Q: Which surface of the target, a DUF2283 domain-containing protein from Paenibacillus, does this nanobody cover?

A: Mostly beta strands, which offer exposed tyrosines and aliphatic side chains beside polar groups available for hydrogen bonding. All structures and binding outcomes here are computed predictions, not assay results.

Q: The target sequence is: MIKYTYDRRILSIQETAAGRDVEFQIEFHEDNGLEAGLLDIQRQFDNNEVITDVMFYSYPHRKHLVVVRQDFYIDFVLALMKQRLLLSVQWE

The starting nanobody is: QVQLQESGGGLVQAGGSLRLSCVASGRDASLNQAVWFRQAPGKERKFVAAILRVSTLYAESVKGRFTISRDNAKNTVHLQMNSLKPEDTAVYYCHSRDMRRKVEYWGKGTQVTVSS

Predicted structure:
Amino acid sequence: MIKYTYDRRILSIQETAAGRDVEFQIEFHEDNGLEAGLLDIQRQFDNNEVITDVMFYSYPHRKHLVVVRQDFYIDFVLALMKQRLLLSVQWE
Amino acid sequence: QVQLQESGGGLVQAGGSLRLSCVASGRDASLNQAVWFRQAPGKERKFVAAILRVSTLYAESVKGRFTISRDNAKNTVHLQMNSLKPEDTAVYYCHSRDMRRKVEYWGKGTQVTVSS
């Protein structure tokens, strides 16, 4: 199990299980440039030579839905950490 | 080649309700993700609500009044619109995006008119 923490004043992250996928709802509470990190993550997954089931949907007011197949769950969480959107990531 | 068709629009008095439907058809028709947009005359198309397999997201102007849902058995997405206001008057479009194939689909739209 991976557990992560983030600053809830800056963003919200909600996970919902959907079959073999995890649906992330990510909202940035301020226009402080941190959304660019999520767009960079999207570019990294979109440039993969292998078909990936990490799909990004962006909406007004800094709201994002990301569908992550379980094979890529850890990759996505670590990508969030690399972009400094998370404060900590640990095994549990 | 997915085709989207909206229905359920019409004229309703303020405070009333309407239920829109978006039906997907064609080979491999599946609504993994669907969005309702609306466009008033002379205005830009605006986001209303989105649904993934489970998760939903709403524009602030409709939160609490509109509910997006899906019926996977019928490849249908619905938008239940309650407490309608004249500012909800618009053509409502159903949209779906297949990010793996990098294609998107639009319906032709359904008119919603809310009279005061």

How do they meet?

A: Numbering each chain sequentially, without an antibody scheme, the binder's CDR2 lies along target Glu23. CDR1 and the framework cover target Tyr59, and CDR3 reaches target Tyr57.

Q: The first trial makes R53K and S55R. Binder Arg53 rests on target Ala18, and both old residues form backbone hydrogen bonds with target Glu23, which the serine's side chain also bonds. How would you categorise the pair?

A: Strongly affinity-reducing, as predicted. No reliable binding arrangement emerges. Arginine may be too bulky for the serine's place, though neither change is isolated.

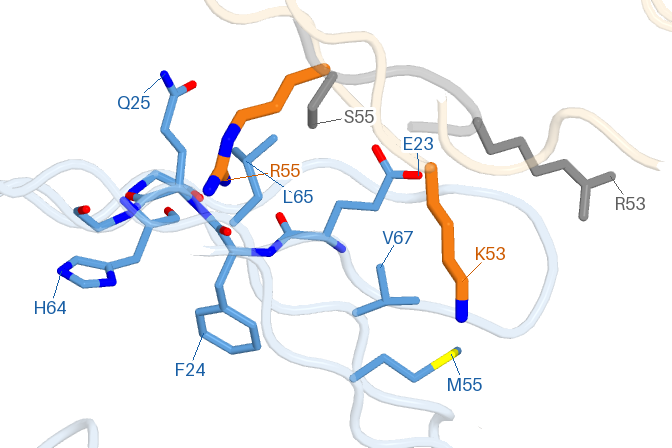
S55R and R53K are overlaid on the earlier pose near target Glu23 and Gln25, with old side chains gray, new ones orange and target residues blue. Only one of the repeated predictions is pictured each time, with dashes for its possible hydrogen bonds; only those that persist from model to model count as bonds in the text.

Q: S55I replaces that same serine, and R97Y an arginine grazing target Phe56 and Tyr57. True or false: binding changes very little from the running best.

A: False; predicted binding deteriorates sharply, leaving the placement uncertain. Isoleucine might crowd the target strand, and tyrosine may contribute.

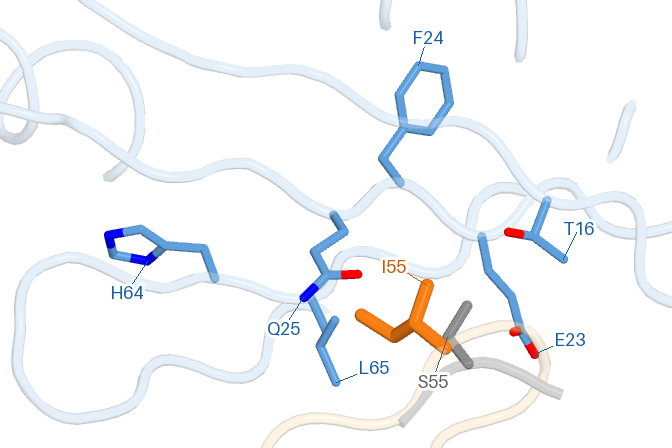
S55I is overlaid on the earlier pose beside target Thr16, Glu23 and Gln25.

Q: Binder Leu57 nestles among target Gln25, Tyr59, Lys63 and Leu65, while binder Arg97 is peripheral. Does L57V with R97S enhance binding?

A: No, modelled binding is greatly diminished, with no dependable complex. The shorter valine may underfill that patch, but its effect cannot be separated from serine's.

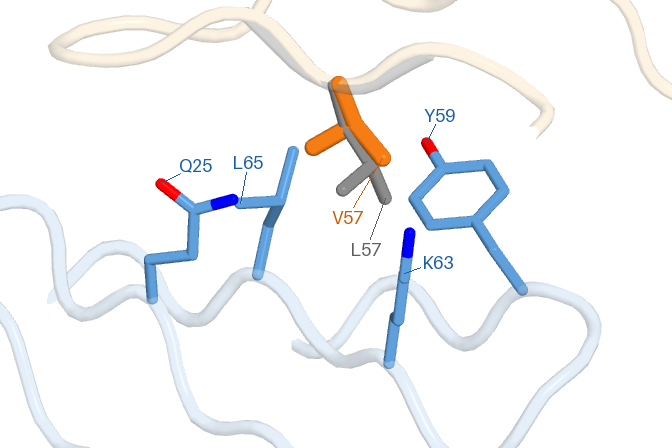
L57V is overlaid on the earlier pose among target Gln25, Tyr59, Lys63 and Leu65.

Q: Categorise R97F alone, where the binder's arginine only brushes target Phe56 and Tyr57.

A: Affinity-reducing by a large predicted margin, and the nanobody has no clear placement. Such faint original contacts do not explain the loss.

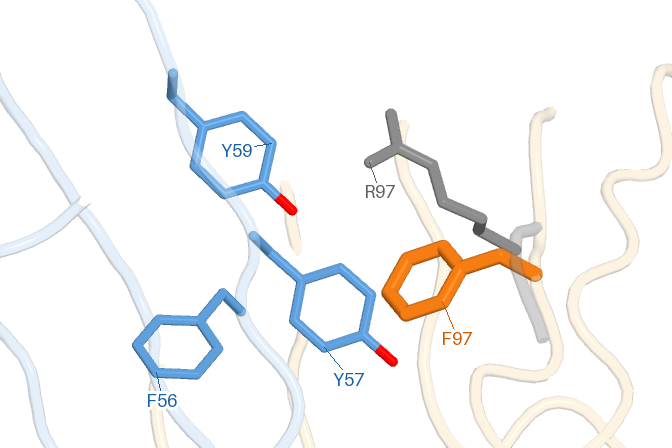
R97F is overlaid on the earlier pose near target Phe56, Tyr57 and Tyr59.

Q: Binder Arg100 forms a salt bridge with target Asp53. True or false: R100L makes little difference.

A: False; computed binding deteriorates badly. The new contacts are uncertain, but leucine cannot pair with a carboxylate, suggesting that the bridge matters.

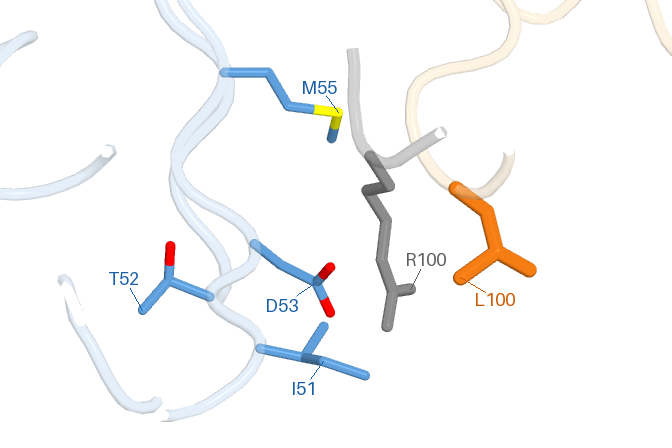
R100L is overlaid on the earlier pose beside target Asp53 and Met55.

Q: Binder Val54 touches target Thr16 and Ala18 and bonds to Glu23 through the backbone; binder Met99 lies against target Met55 and Tyr57. Is binding enhanced by V54H with M99Y?

A: No, it is predicted to diminish, and no convincing arrangement appears. Either ring could be awkward in place of an aliphatic side chain.

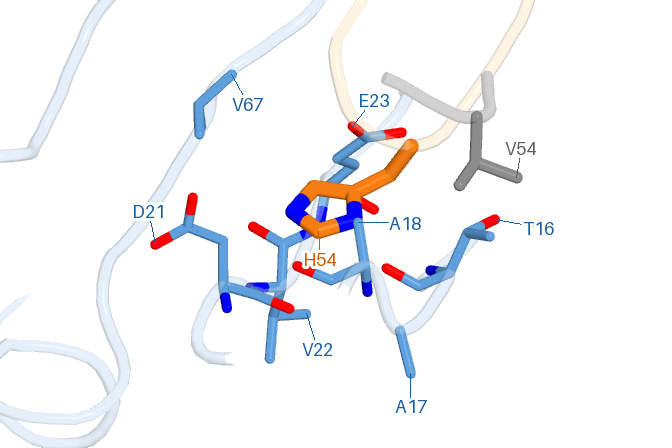
V54H is overlaid on the earlier pose near target Thr16, Ala18 and Glu23.

Q: Binder Gln33 contacts target Tyr57 and hydrogen-bonds to Tyr59; binder Leu52 sits among target Glu23, Tyr57, Leu65 and Val67. Which category fits Q33I with L52A?

A: Affinity-reducing in the prediction, with the pose unresolved. Alanine probably leaves a hydrophobic gap, and isoleucine cannot supply glutamine's hydrogen bond.

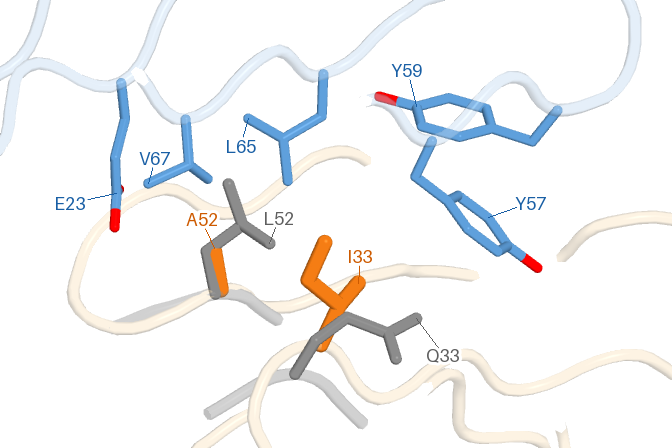
L52A and Q33I are shown with target Tyr57, Tyr59, Leu65 and Val67.

Q: Binder Tyr58 hardly reaches target Lys63. True or false: Y58I changes binding very little.

A: False; predicted binding improves, and this becomes the running best. Isoleucine makes the same marginal contact, so the interface offers no clear explanation.

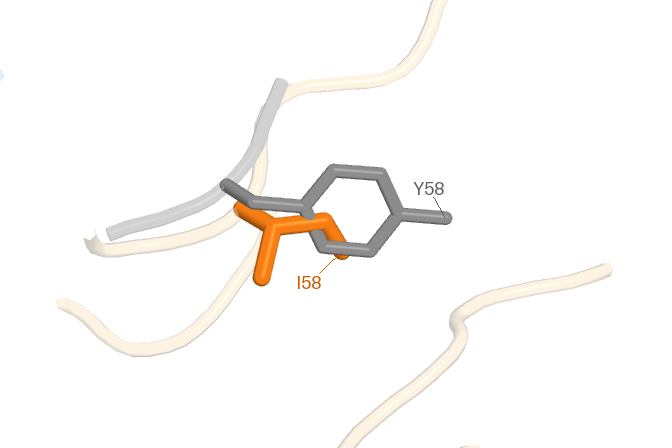
Y58I is shown with no target residue close enough to draw.

Q: R53W replaces the arginine touching target Ala18 and backbone-bonded to Glu23, and I58Q the isoleucine skimming target Lys63. Is binding enhanced?

A: No, expected binding is much diminished, without a trustworthy pose. Tryptophan may fit poorly, and giving up the helpful isoleucine may add to the cost.

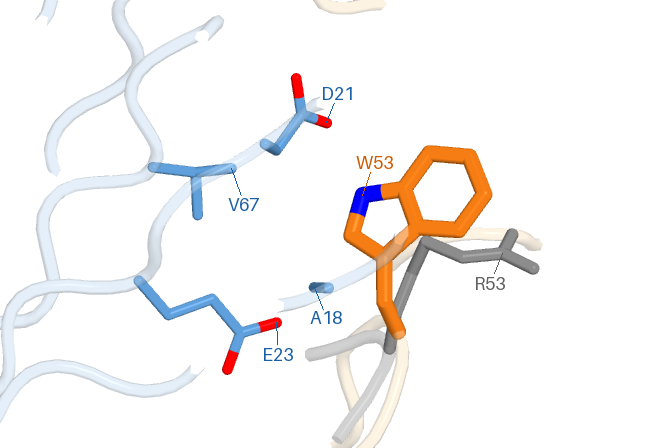
R53W is shown near target Ala18, Asp21 and Glu23.

Q: Categorise R97E with M99K. Binder Arg97 now just grazes target Tyr57, while binder Met99 leans on target Met55 and Tyr57.

A: Affinity-enhancing, as modelled, so both are carried forward. The glutamate remains peripheral. The lysine keeps methionine's contacts and adds a hydrogen bond to the backbone of target Phe56. A long carbon chain ending in a donor plausibly suits this spot, although either change could drive the gain.

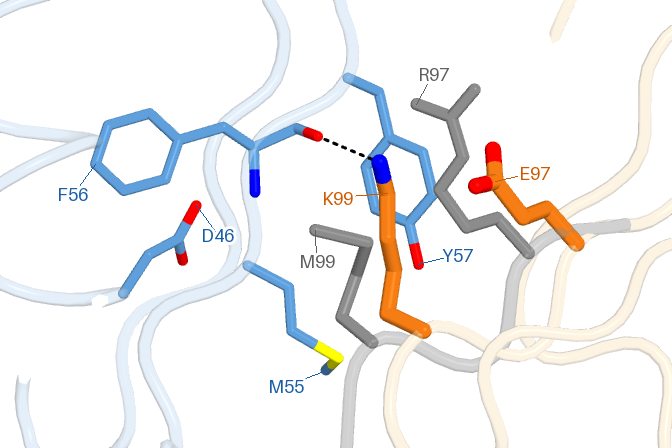
M99K and R97E are shown with target Met55, Phe56 and Tyr57.

Q: Q33E replaces the glutamine bonded to target Tyr59, and K99L the lysine bonded to target Phe56. True or false: binding barely moves.

A: False; it deteriorates steeply in the prediction, and the contacts become uncertain. Leucine lacks the donor tip, and glutamate may put an unwelcome charge against the target's tyrosines.

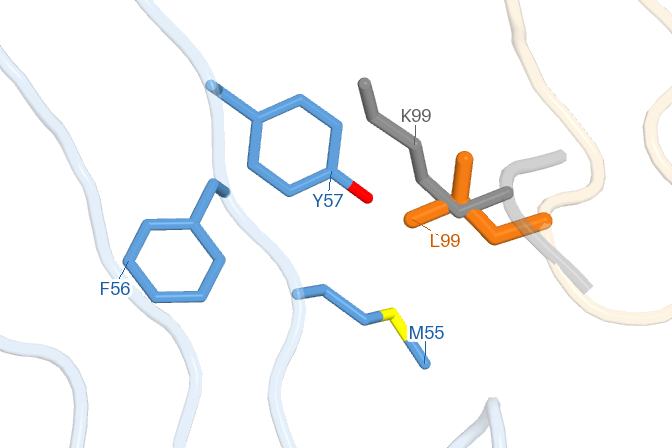
K99L is shown beside target Met55, Phe56 and Tyr57.

Q: V54H replaces the valine against target Thr16 and Ala18, and L57M the leucine among target Gln25, Tyr59, Lys63 and Leu65. Does this pair enhance binding?

A: No, computed binding is severely diminished, with no settled placement. Both variants containing V54H lose, which casts suspicion on histidine without isolating it.

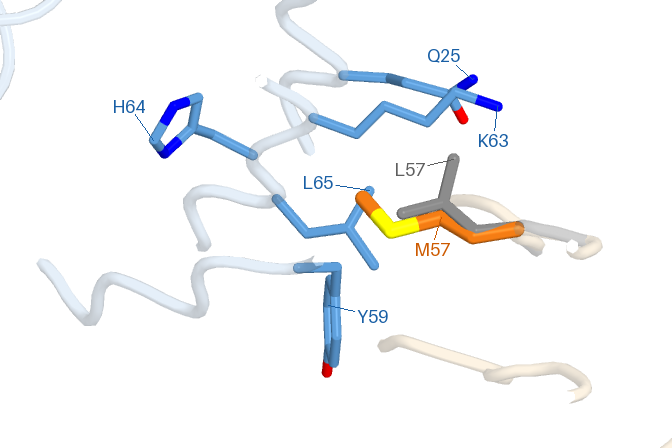
L57M is overlaid on the earlier pose among target Tyr59, Lys63 and Leu65.

Q: Binder Gln33 still touches target Tyr57 and bonds to Tyr59. Categorise Q33V.

A: Strongly affinity-reducing, by prediction. Valine keeps the Tyr57 contact but loses the hydrogen bond, a likely cost in this setting. Binder Ser55 gains contact with target Gln25, and binder Glu60 a salt bridge with target Lys63, apparently without compensating.

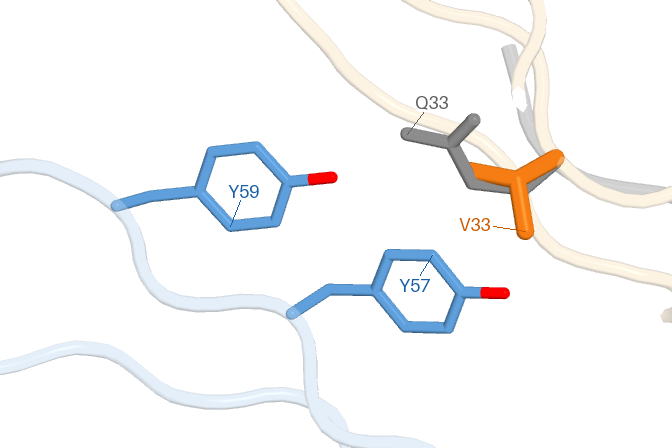
Q33V is shown with target Tyr57 and Tyr59.

Q: L52K replaces the leucine among target Glu23, Tyr57, Leu65 and Val67, and R53H the arginine by target Ala18 and Glu23. True or false: binding stays much the same.

A: False; modelled binding deteriorates greatly, and no credible complex forms. Burying lysine's charge in a mostly hydrophobic patch is a plausible cause, though histidine may share the blame.

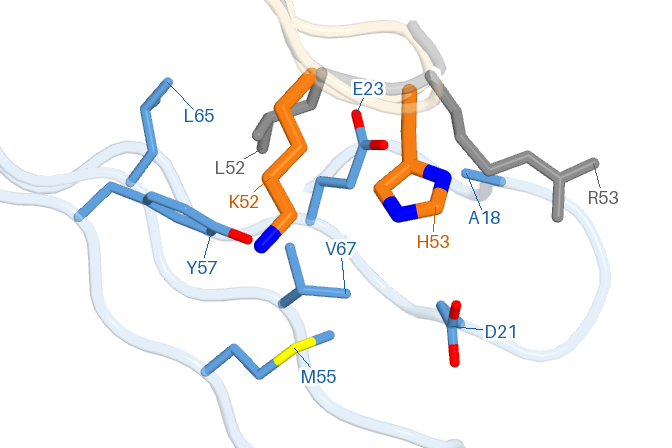
L52K and R53H are overlaid on the earlier pose near target Ala18, Glu23, Tyr57 and Val67.

Q: Q33V replaces the glutamine on target Tyr57 and Tyr59, and T56P a threonine scarcely touching target Gln25. Is binding enhanced?

A: Yes, predicted binding is enhanced, and both join the running best. Valine contacts target Tyr57, while binder Pro56 makes a backbone hydrogen bond with target Gln25. Binder Ser55 gains a bond to target Thr16 and contact with Gln25, although binder Glu60 approaches the like-charged target Glu27.

Since Q33V alone loses on the same background, proline accounts for the turnaround. Its ring may hold CDR2 in a shape matching the target strand.

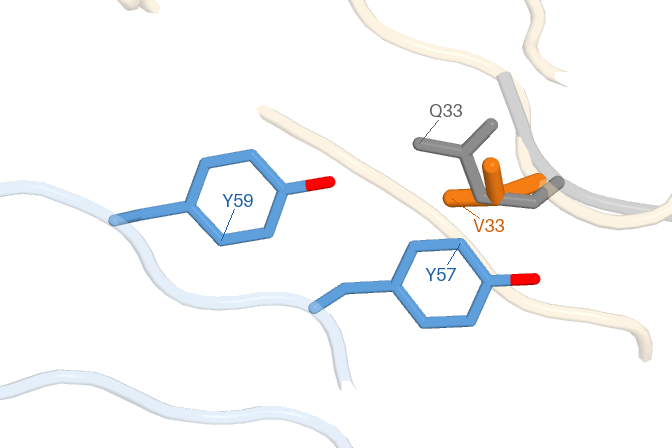
Q33V is shown beside target Tyr57 and Tyr59.

Q: Binder Val35 rests on target Tyr59; binder Ser55 bonds to target Thr16 and Glu23 and touches Gln25. Categorise V35D with S55N.

A: Affinity-reducing, as computed. Aspartate touches and hydrogen-bonds to target Tyr59. Asparagine keeps the backbone bond but trades serine's side-chain bonds for one to target Gln25, and binder Arg53 leaves target Ala18. Burying a charge or displacing the loop may outweigh the new bonds.

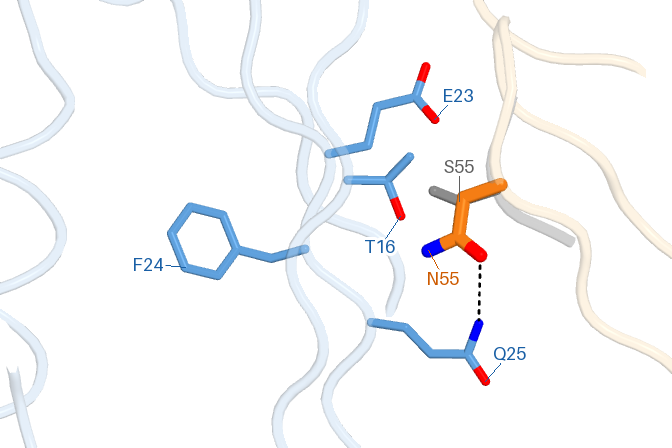
S55N is shown with target Thr16, Glu23 and Gln25.

Q: S55A removes the binder hydroxyl that bonds to target Thr16 and Glu23. True or false: binding changes very little from the running best.

A: True, in the prediction, so serine stays. Alanine retains the backbone bond to target Glu23 and contact with Gln25. Small size seems more important than the hydroxyl, consistent with the losing pairs containing arginine, isoleucine or asparagine here.

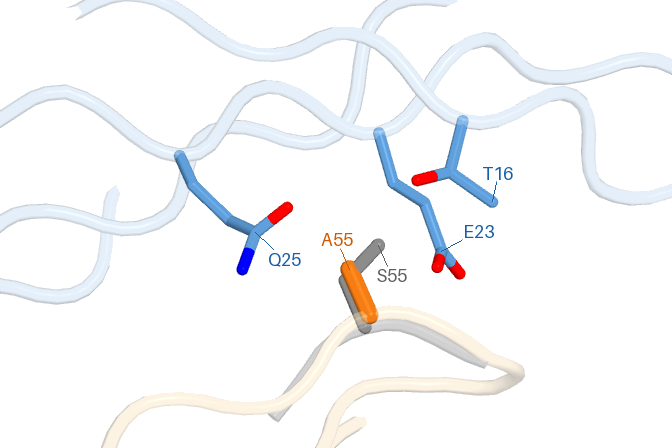
S55A is shown with target Thr16, Glu23 and Gln25.

Q: Which design is best overall?

A: The one carrying Q33V, T56P, Y58I, R97E and M99K. It has a confidently modelled interface and is predicted to bind far better than the start.

Its sequence is: QVQLQESGGGLVQAGGSLRLSCVASGRDASLNVAVWFRQAPGKERKFVAAILRVSPLIAESVKGRFTISRDNAKNTVHLQMNSLKPEDTAVYYCHSEDKRRKVEYWGKGTQVTVSS

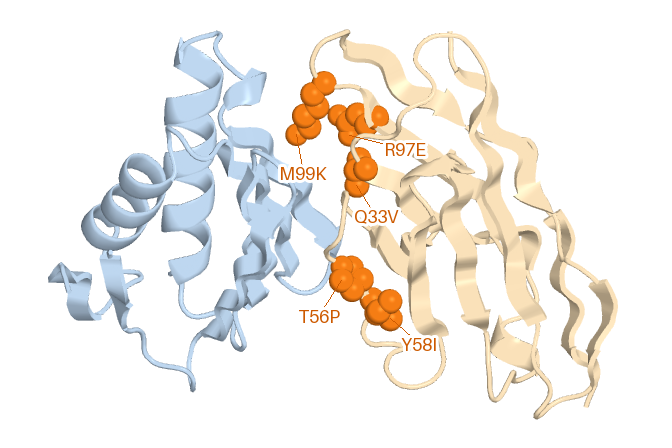
The whole final complex shows the target in pale blue, the binder in pale orange and the changed side chains as orange spheres.

Q: What does this target want from a binder?

A: The predictions favor hydrophobic cover for target Tyr57, Tyr59, Leu65 and Val67, supplied by binder Leu52 and Leu57 alongside Val33, Val35, Phe47 and Ala50. They also favor CDR2 backbone bonds to target Glu23 and Gln25, with a small residue at binder position 55 and proline at 56. Valine at 33 succeeds only alongside that proline.

In the binder's CDR3, they favor keeping Arg100 and combining Glu97 with Lys99, which reaches the target backbone. Binder Ile58 helps for unclear reasons.

They argue against phenylalanine at binder position 97 and leucine at 100. More tentatively, because the evidence comes from paired changes, they discourage shortening the leucines at 52 and 57, placing charges at 33, 35 or 52, and adding bulk at 53 to 55.